# Mutating a helical minibinder against an ArnR1-like protein

The target is an ArnR1-like winged helix-turn-helix domain-containing protein from a Nitrososphaerales archaeon.

Target sequence: MKTIRRSKLERLIDILKVIADADSIRQTHVMYKANLTWDELKKDLQLLMSLELIGRTTMSEGIFYKITSLGLDILSHFDKIESTLKLSSEKSPSSNFGSYVVEVP

Starting binder sequence: SEELKYLNKIENYLDKAEKNGDRAEKILEKILKSPKLSPKERERTKKLLDYVRSYKRVVKVLQKIIAVAKKEEKEEEKEEEKLKKKKKHEHQ

Predicted structure:
Amino acid sequence: MKTIRRSKLERLIDILKVIADADSIRQTHVMYKANLTWDELKKDLQLLMSLELIGRTTMSEGIFYKITSLGLDILSHFDKIESTLKLSSEKSPSSNFGSYVVEVP
Amino acid sequence: SEELKYLNKIENYLDKAEKNGDRAEKILEKILKSPKLSPKERERTKKLLDYVRSYKRVVKVLQKIIAVAKKEEKEEEKEEEKLKKKKKHEHQ
Repeated sequence: MKTIRRSKLERLIDILKVIADADSIRQTHVMYKANLTWDELKKDLQLLMSLELIGRTTMSEGIFYKITSLGLDILSHFDKIESTLKLSSEKSPSSNFGSYVVEVP
Repeated sequence: SEELKYLNKIENYLDKAEKNGDRAEKILEKILKSPKLSPKERERTKKLLDYVRSYKRVVKVLQKIIAVAKKEEKEEEKEEEKLKKKKKHEHQ
């Protein structure tokens, strides 16, 4: 039995992380690893593809997904935003990001 | 709700980022029009402009994601309100 549902934002970010970590991943594995229902899988993957954050490839072995460079950028920037906003209510060793140009992982 | 408050904070952050990105882009475009730039300064400025434009695209995509998340969260809150009214009616 599932407990409290993830927000839409959390679910989308989780999907992106799952796909990014795997480099190339089967559709059924995305559903399993990101704990998605079939309806969520269809809606969320379609949205992420329409935003060009992931790419889909159909092969004889099945449907596979791979993250795009834009998808990686989204994950990186969201991680910085989340850290900044949550740090205002908790202490954290993470740095701020500001608006300057930085090429640090 | 607390989730909607969080999403609004992110949205406000992104609105400021969009305005800052727009301003930075305009400044860099103006600098590139100057005939006084050295070749090295011009290359650096073009790289910064490319970065700012990429940053603006990321901000726009995040704004779309937040808009979708807010819409779904509002629908979920409507569902919770209906369920609470249904439970209250059943107990009375």

All structures and binding outcomes here are computed by a model, not measured.

## Step 1: D22N

Asp22, in the binder's first helix, has no steady contact with the target. Does D22N improve recognition over the starting design, our initial reference?

No, predicted recognition is about the same. Asn22 makes no steady contact either, which probably explains why removing the charge matters so little. The mutation is not kept.

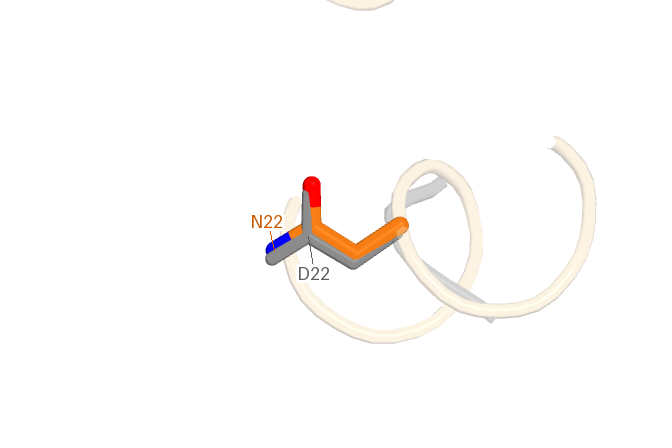
D22N, with the old side chain gray and the new one orange; target residues, blue in close-ups, are too distant to appear here. Only one of the repeated predictions is pictured each time, with dashes for its possible hydrogen bonds; the text follows the consensus of the predictions, so the two can differ.

## Step 2: A17Q/S54N/E72D

Binder Ala17 has no steady contact, Ser54 grazes target Asp73, and binder Glu72 lies against target Lys8, forming salt bridges with it and Arg11. Is A17Q/S54N/E72D neutral for binding?

No, it is predicted to be beneficial, and this design becomes the reference. Asn54 hydrogen-bonds to target Asp73, which binder Val58 now also touches. Gln17 has no steady partner. Asp72 still meets target Lys8 but loses both salt bridges, and binder Ala69 loses its contact with that lysine. The longer reach of Asn54 may explain the gain, though no mutation is tested alone.

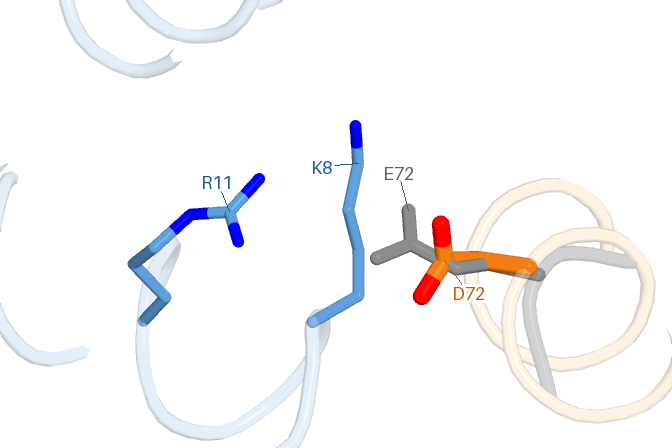
E72D with target Lys8 and Arg11.

## Step 3: Y55F/A69L/D72N

Binder Tyr55, Ala69 and Asp72 rest against target His77, Leu9 and Lys8, respectively. Does Y55F/A69L/D72N strengthen, weaken or preserve binding?

It weakens binding, by the model's estimate, so the reference stays. Phe55 still meets target His77, Leu69 reaches target Lys8, Leu9 and Leu12, and Asn72 loses steady contact. The binder shifts, separating its Ile66 from target Leu9. Leucine may be too bulky at position 69, gaining contacts at a neighbor's expense.

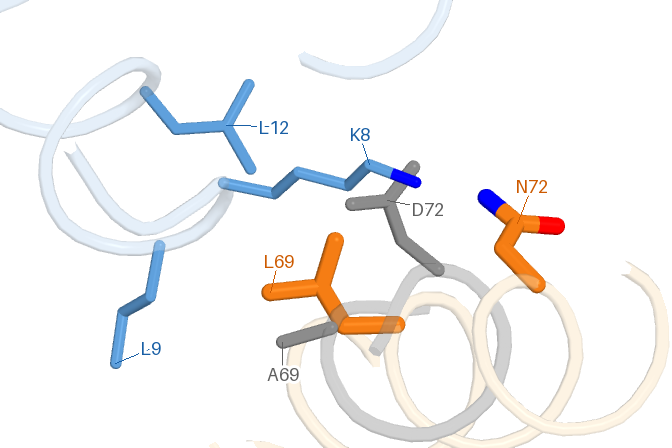
A69L and D72N with target Lys8, Leu9 and Leu12.

## Step 4: R57E/K64R/V68L

Binder Arg57 forms a salt bridge with target Glu52, while binder Lys64 and Val68 lean on target Leu51 and Leu47, respectively. Which way does affinity move with R57E/K64R/V68L?

Downward, in the prediction, and the mutations are dropped. Glu57 only brushes target Leu70, Arg64 hardly reaches target Leu51, and Leu68 stays on target Leu47. Reversing the charge at position 57 removes the salt bridge, a plausible cost alongside looser packing at 64.

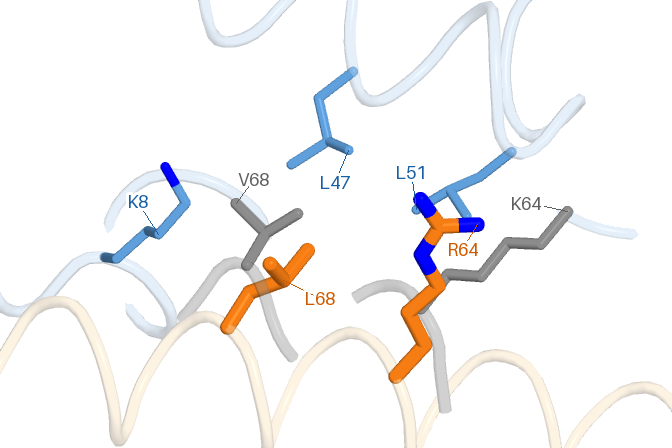
V68L and K64R with target Lys8, Leu47 and Leu51.

## Step 5: Y6R

Binder Tyr6 makes only glancing contact with target Leu9, Phe78 and Glu82. With Y6R, would the complex be more or less stable?

About equally stable, as modelled, so Tyr6 stays. Arg6 forms a salt bridge with target Glu82 and touches target Leu87. The cost of desolvating and ordering a flexible, charged side chain may cancel what these contacts offer.

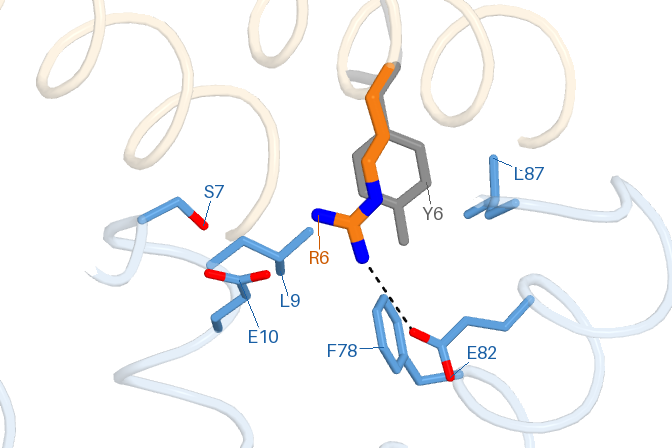
Y6R with target Ser7, Leu9, Glu10, Phe78, Glu82 and Leu87.

## Step 6: L62I/I66E/A69D

Binder Leu62 sits against target Ile74 and His77, and binder Ile66 and Ala69 both touch target Leu9. Is L62I/I66E/A69D a good or bad idea for binding?

A bad one by this prediction: binding drops sharply, and the reference stands. Ile62 keeps only target Ile74, and Glu66 has no steady contact. Asp69 hydrogen-bonds to the backbone of target Lys8 and Leu9, but binder Glu3 lets go of target Ser7. Placing two carboxylates beside a hydrophobic leucine probably costs more than the new bonds repay.

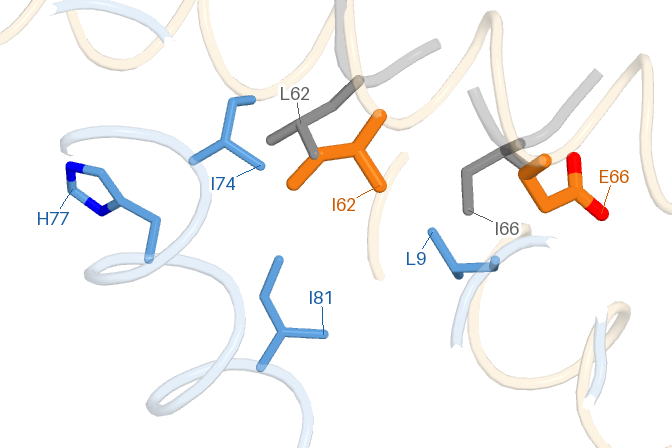
L62I and I66E with target Leu9, Ile74, His77 and Ile81.

## Step 7: I10V/V68P/D72L

Binder Ile10 touches target Ile81 and Leu85, while binder Val68 and Asp72 meet target Leu47 and Lys8, respectively. Does I10V/V68P/D72L improve recognition?

No, predicted recognition is far worse, and nothing is kept. Pro68 and Leu72 retain the old partners, while Val10 trades target Ile81 for Leu9. The binder shifts, losing the hydrogen bond from Glu3 to target Ser7 and the contact of Ile66 with target Leu9. Proline lacks the backbone NH that a helix relies on, so distortion of the second helix is a likely contributor.

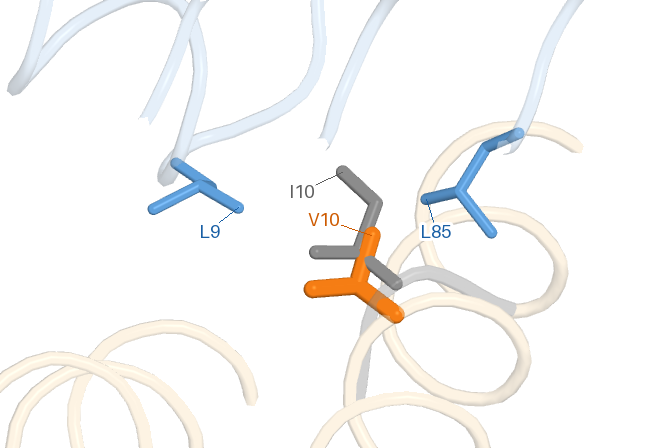
I10V with target Leu9 and Leu85, the old binder overlaid on the new pose.

## Step 8: Y55R/V59I/V61S

Binder Tyr55 lies against target His77, which binder Val59 just grazes. Binder Val61 nestles among target Leu51, Leu53 and Ile74. Is Y55R/V59I/V61S a neutral change?

No, it is computed to be detrimental and is set aside. Arg55 scarcely reaches target His77, Ile59 has no steady contact, and Ser61 only skims the hydrophobic patch. The loss probably reflects thinner packing, with the aromatic ring gone from 55 and the branched side chain gone from 61.

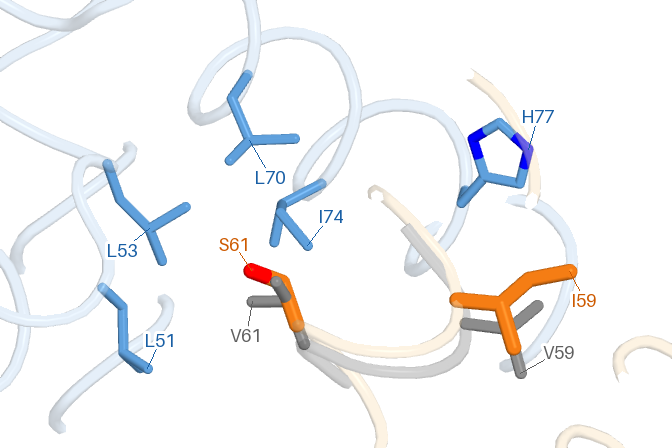
V61S and V59I with target Leu51, Leu53, Leu70, Ile74 and His77.

## Step 9: I10V/R57I/V58D

In the binder, Ile10 touches target Ile81 and Leu85; Arg57 pairs with target Glu52; and Val58 contacts target Asp73, Ile74 and His77. What is the best estimate for I10V/R57I/V58D: stronger, weaker or unchanged binding?

Much weaker, the model estimates, so the reference holds. Val10 keeps only target Leu85, and Ile57 loses steady contact. Asp58 hydrogen-bonds to target His77 but sits close to the negative charge of target Asp73. That repulsion and the lost salt bridge probably make the binder a poor match for this acidic area.

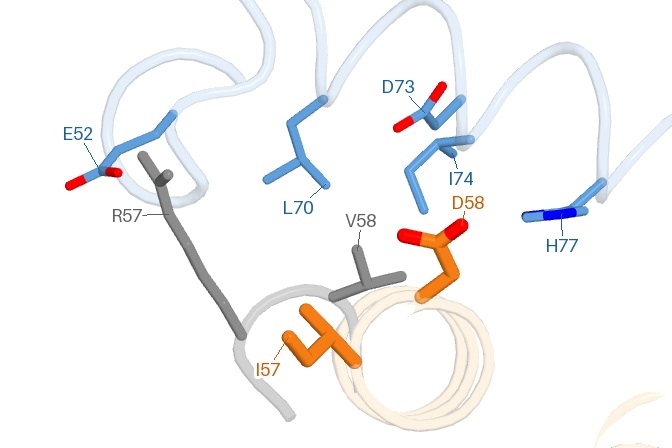
V58D and R57I with target Glu52, Leu70, Asp73, Ile74 and His77.

## Step 10: E3Q/L62I/I65V

In the binder, Glu3 hydrogen-bonds to target Ser7; Leu62 contacts target Ile74 and His77; and Ile65 rests on target Leu51. Where does affinity go with E3Q/L62I/I65V?

Steeply downward, as predicted, and the mutations are discarded. Gln3 touches target Ser7 without the hydrogen bond. Ile62 adds target Ile81, but Val65 makes only faint contacts and binder Val61 loses target Leu53. A weaker hydrogen-bond acceptor at 3 and a shorter side chain at 65 may both contribute.

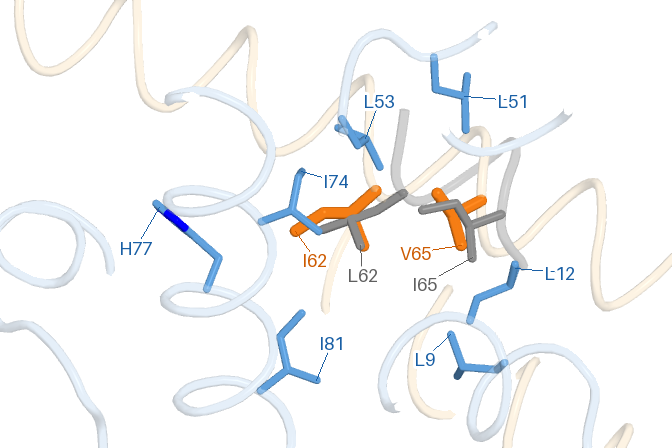
L62I and I65V with target Leu9, Leu12, Leu51, Leu53, Ile74, His77 and Ile81.

## Step 11: I10H/Q17M/Y55N

Binder Ile10 meets target Ile81 and Leu85, binder Gln17 has no steady partner, and binder Tyr55 lies on target His77. Would I10H/Q17M/Y55N make the complex more or less stable?

Far less stable in the model, so the reference is unchanged. New contacts do form: His10 hydrogen-bonds to target Glu82, Met17 touches target Ile81, and Asn55 hydrogen-bonds to target His77. However, the binder moves and its Glu3 loses the bond to target Ser7. Polar contacts at 10 and 55 appear to be poor substitutes for hydrophobic and aromatic packing.

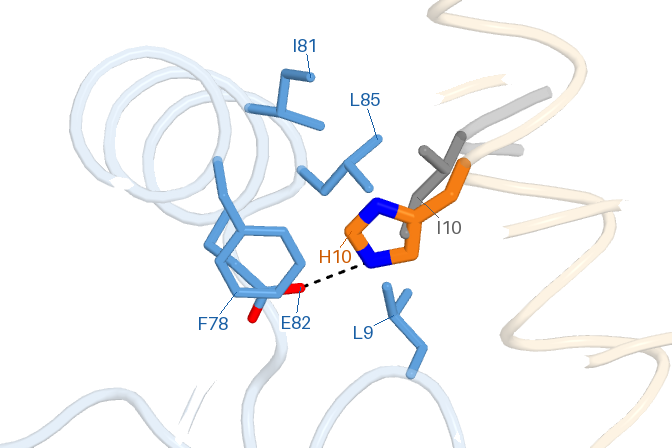
I10H with target Leu9, Phe78, Ile81, Glu82 and Leu85.

## Step 12: Y6V/L62I/D72Q

In the binder, Tyr6 brushes target Leu9, Phe78 and Glu82; Leu62 meets target Ile74 and His77; and Asp72 touches target Lys8. Is Y6V/L62I/D72Q a good or bad move for binding?

A bad move, since predicted binding falls, and it is not adopted. In a shifted pose, Val6 touches target Leu87, Ile62 adds target Phe78 and Ile81, and Gln72 only grazes target Lys8 and Arg11. The contacts do not clearly explain the decline. Each design with L62I fares worse, but always with other mutations present.

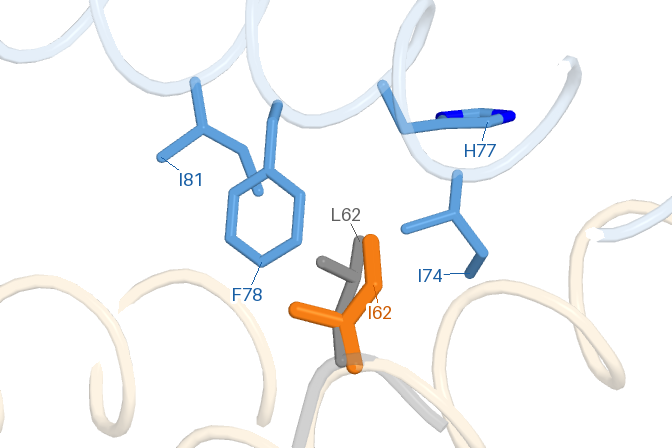
L62I with target Ile74, His77, Phe78 and Ile81.

## Step 13: I66P/A69K/D72F

Binder Ile66 and Ala69 lie against target Leu9, and binder Asp72 against target Lys8. Does I66P/A69K/D72F give better recognition of the target?

No, predicted recognition worsens greatly, and the reference remains. The model cannot place this binder reliably, so there are no new contacts to interpret. On chemical grounds, Pro66 could disrupt the helix, and Lys69 would bring bulk and positive charge near target Lys8.

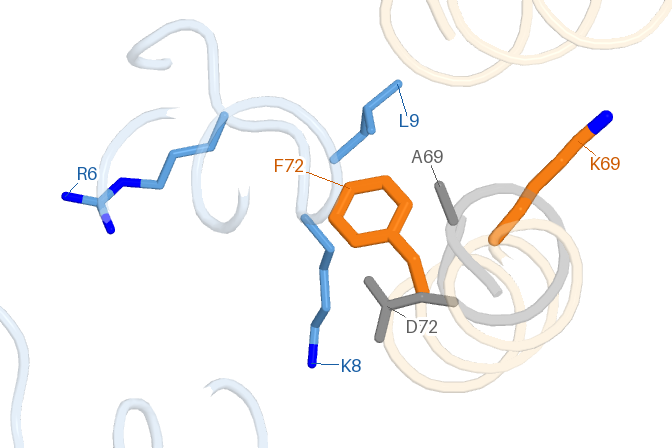
A69K and D72F with target Arg6, Lys8 and Leu9.

## Step 14: V61T

Binder Val61 contacts target Leu51, Leu53 and Ile74. Is V61T neutral as far as binding goes?

No, it is predicted to be beneficial, and this design becomes the reference. Thr61 retains target Leu53 and Ile74 but not Leu51, while binder Gln17 gains a hydrogen bond to target His77. Threonine keeps valine's branched shape, which may be why it holds packing that serine loses in step 8. The gain belongs to this single mutation, but its local contacts do not explain it; the distant hydrogen bond may contribute.

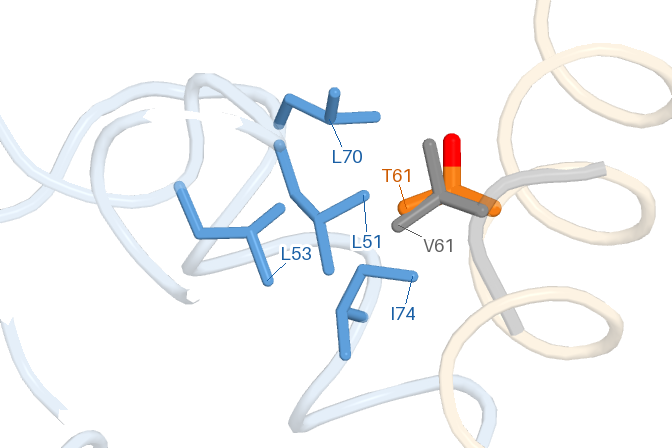
V61T with target Leu51, Leu53, Leu70 and Ile74.

## Step 15: E3Y/I65V/D72P

Binder Glu3 hydrogen-bonds to target Ser7, while binder Ile65 and Asp72 touch target Leu51 and Lys8, respectively. Should we expect E3Y/I65V/D72P to strengthen, weaken or preserve binding?

It is expected to weaken binding severely and is not carried forward. Tyr3 bonds to the backbone of target Leu9 instead, Val65 makes only light contacts, and Pro72 has no steady partner. The binder shifts, and its Gln17 loses the bond to target His77. A helical proline and reduced packing at 65 are both plausible causes, echoing steps 7 and 10.

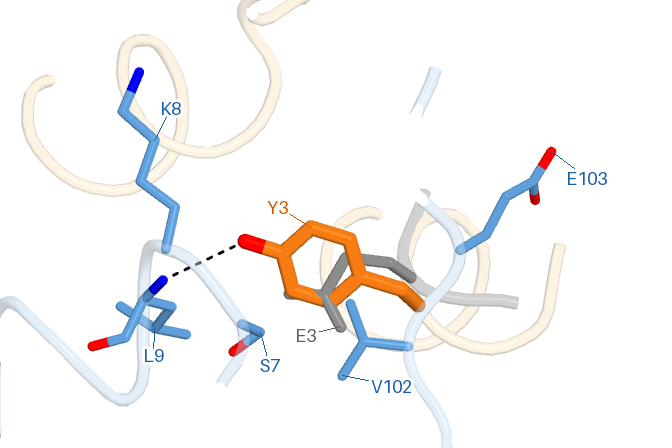
E3Y with target Ser7, Lys8, Leu9, Val102 and Glu103.

## Step 16: K64G

Binder Lys64 leans on target Leu51. In which direction does K64G move affinity?

Downward, according to the model, so Lys64 stays. Gly64 has no steady contact, and binder Leu62 loses a contact that it makes with target Phe78 in the reference. Lysine's long hydrocarbon stem can cover a leucine, whereas glycine has no side chain and favors helices poorly. Either effect could explain the loss.

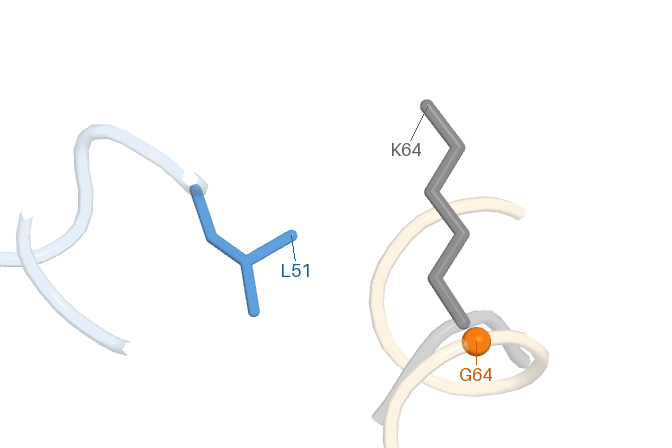
K64G with target Leu51.

## Step 17: E29V

Glu29, in the binder's first helix, makes no steady target contact. If E29V went into the binder, would the complex be more or less stable?

About equally stable, as computed, and the reference is retained. Val29 also stays clear of the target, which probably explains why exchanging a charged residue for a hydrophobic one has little effect.

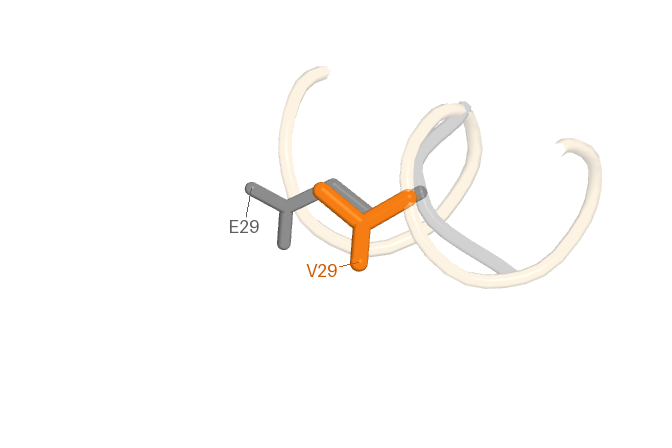
E29V, with no target residue near enough to draw.

## The resulting design and what the target wants

The best design carries A17Q/S54N/V61T/E72D. It is predicted to bind better than the starting design, and its interface is modelled with confidence.

Final binder sequence: SEELKYLNKIENYLDKQEKNGDRAEKILEKILKSPKLSPKERERTKKLLDYVRNYKRVVKTLQKIIAVAKKDEKEEEKEEEKLKKKKKHEHQ

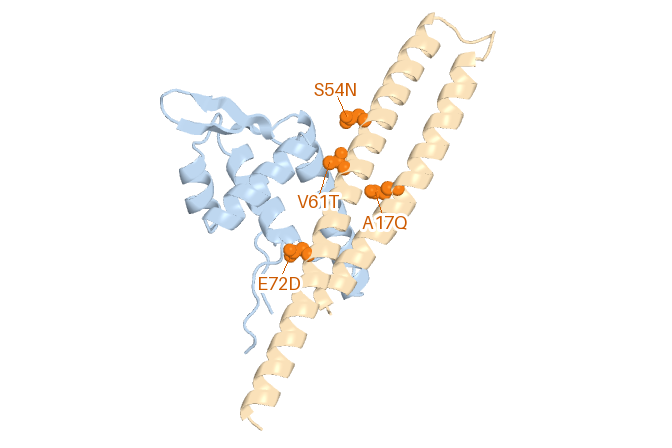
The final complex, with the target pale blue, the binder pale orange and side chains that differ from the start as orange spheres.

The predictions favor an unbroken second helix with a mostly hydrophobic face. Binder Tyr55, Val58 and Leu62 cover the area around target Ile74 and His77. Binder Lys64, Ile65 and Val68 cover target Leu51 and Leu47, while binder Ile66 and the small Ala69 meet target Leu9. Single mutations give the firmest lessons: threonine is favored over valine at 61, and lysine over glycine at 64. The other preferences are inferred from contacts and combined mutations.

On the binder's first helix, Leu7 meets target Leu9, and binder Tyr13 and Leu14 cover target Ile81. Isoleucine appears worth keeping at position 10.

Around this core, the favored design has well-matched polar partners. Binder Glu3, Gln17 and Asn54 hydrogen-bond to target Ser7, His77 and Asp73, respectively. Binder Arg57 and Glu76 form salt bridges with target Glu52 and Arg5, and binder Asp72 rests against target Lys8.

The predictions argue against proline or glycine in the contacting stretch of the second helix, acidic residues at 57, 58 or 66, larger side chains at 69, shortening Ile65, and losing the ring at 55. The mutations at 22 and 29, away from the interface, offer nothing, and an added hydrogen bond or salt bridge is no assurance of better predicted binding, especially when it displaces hydrophobic packing.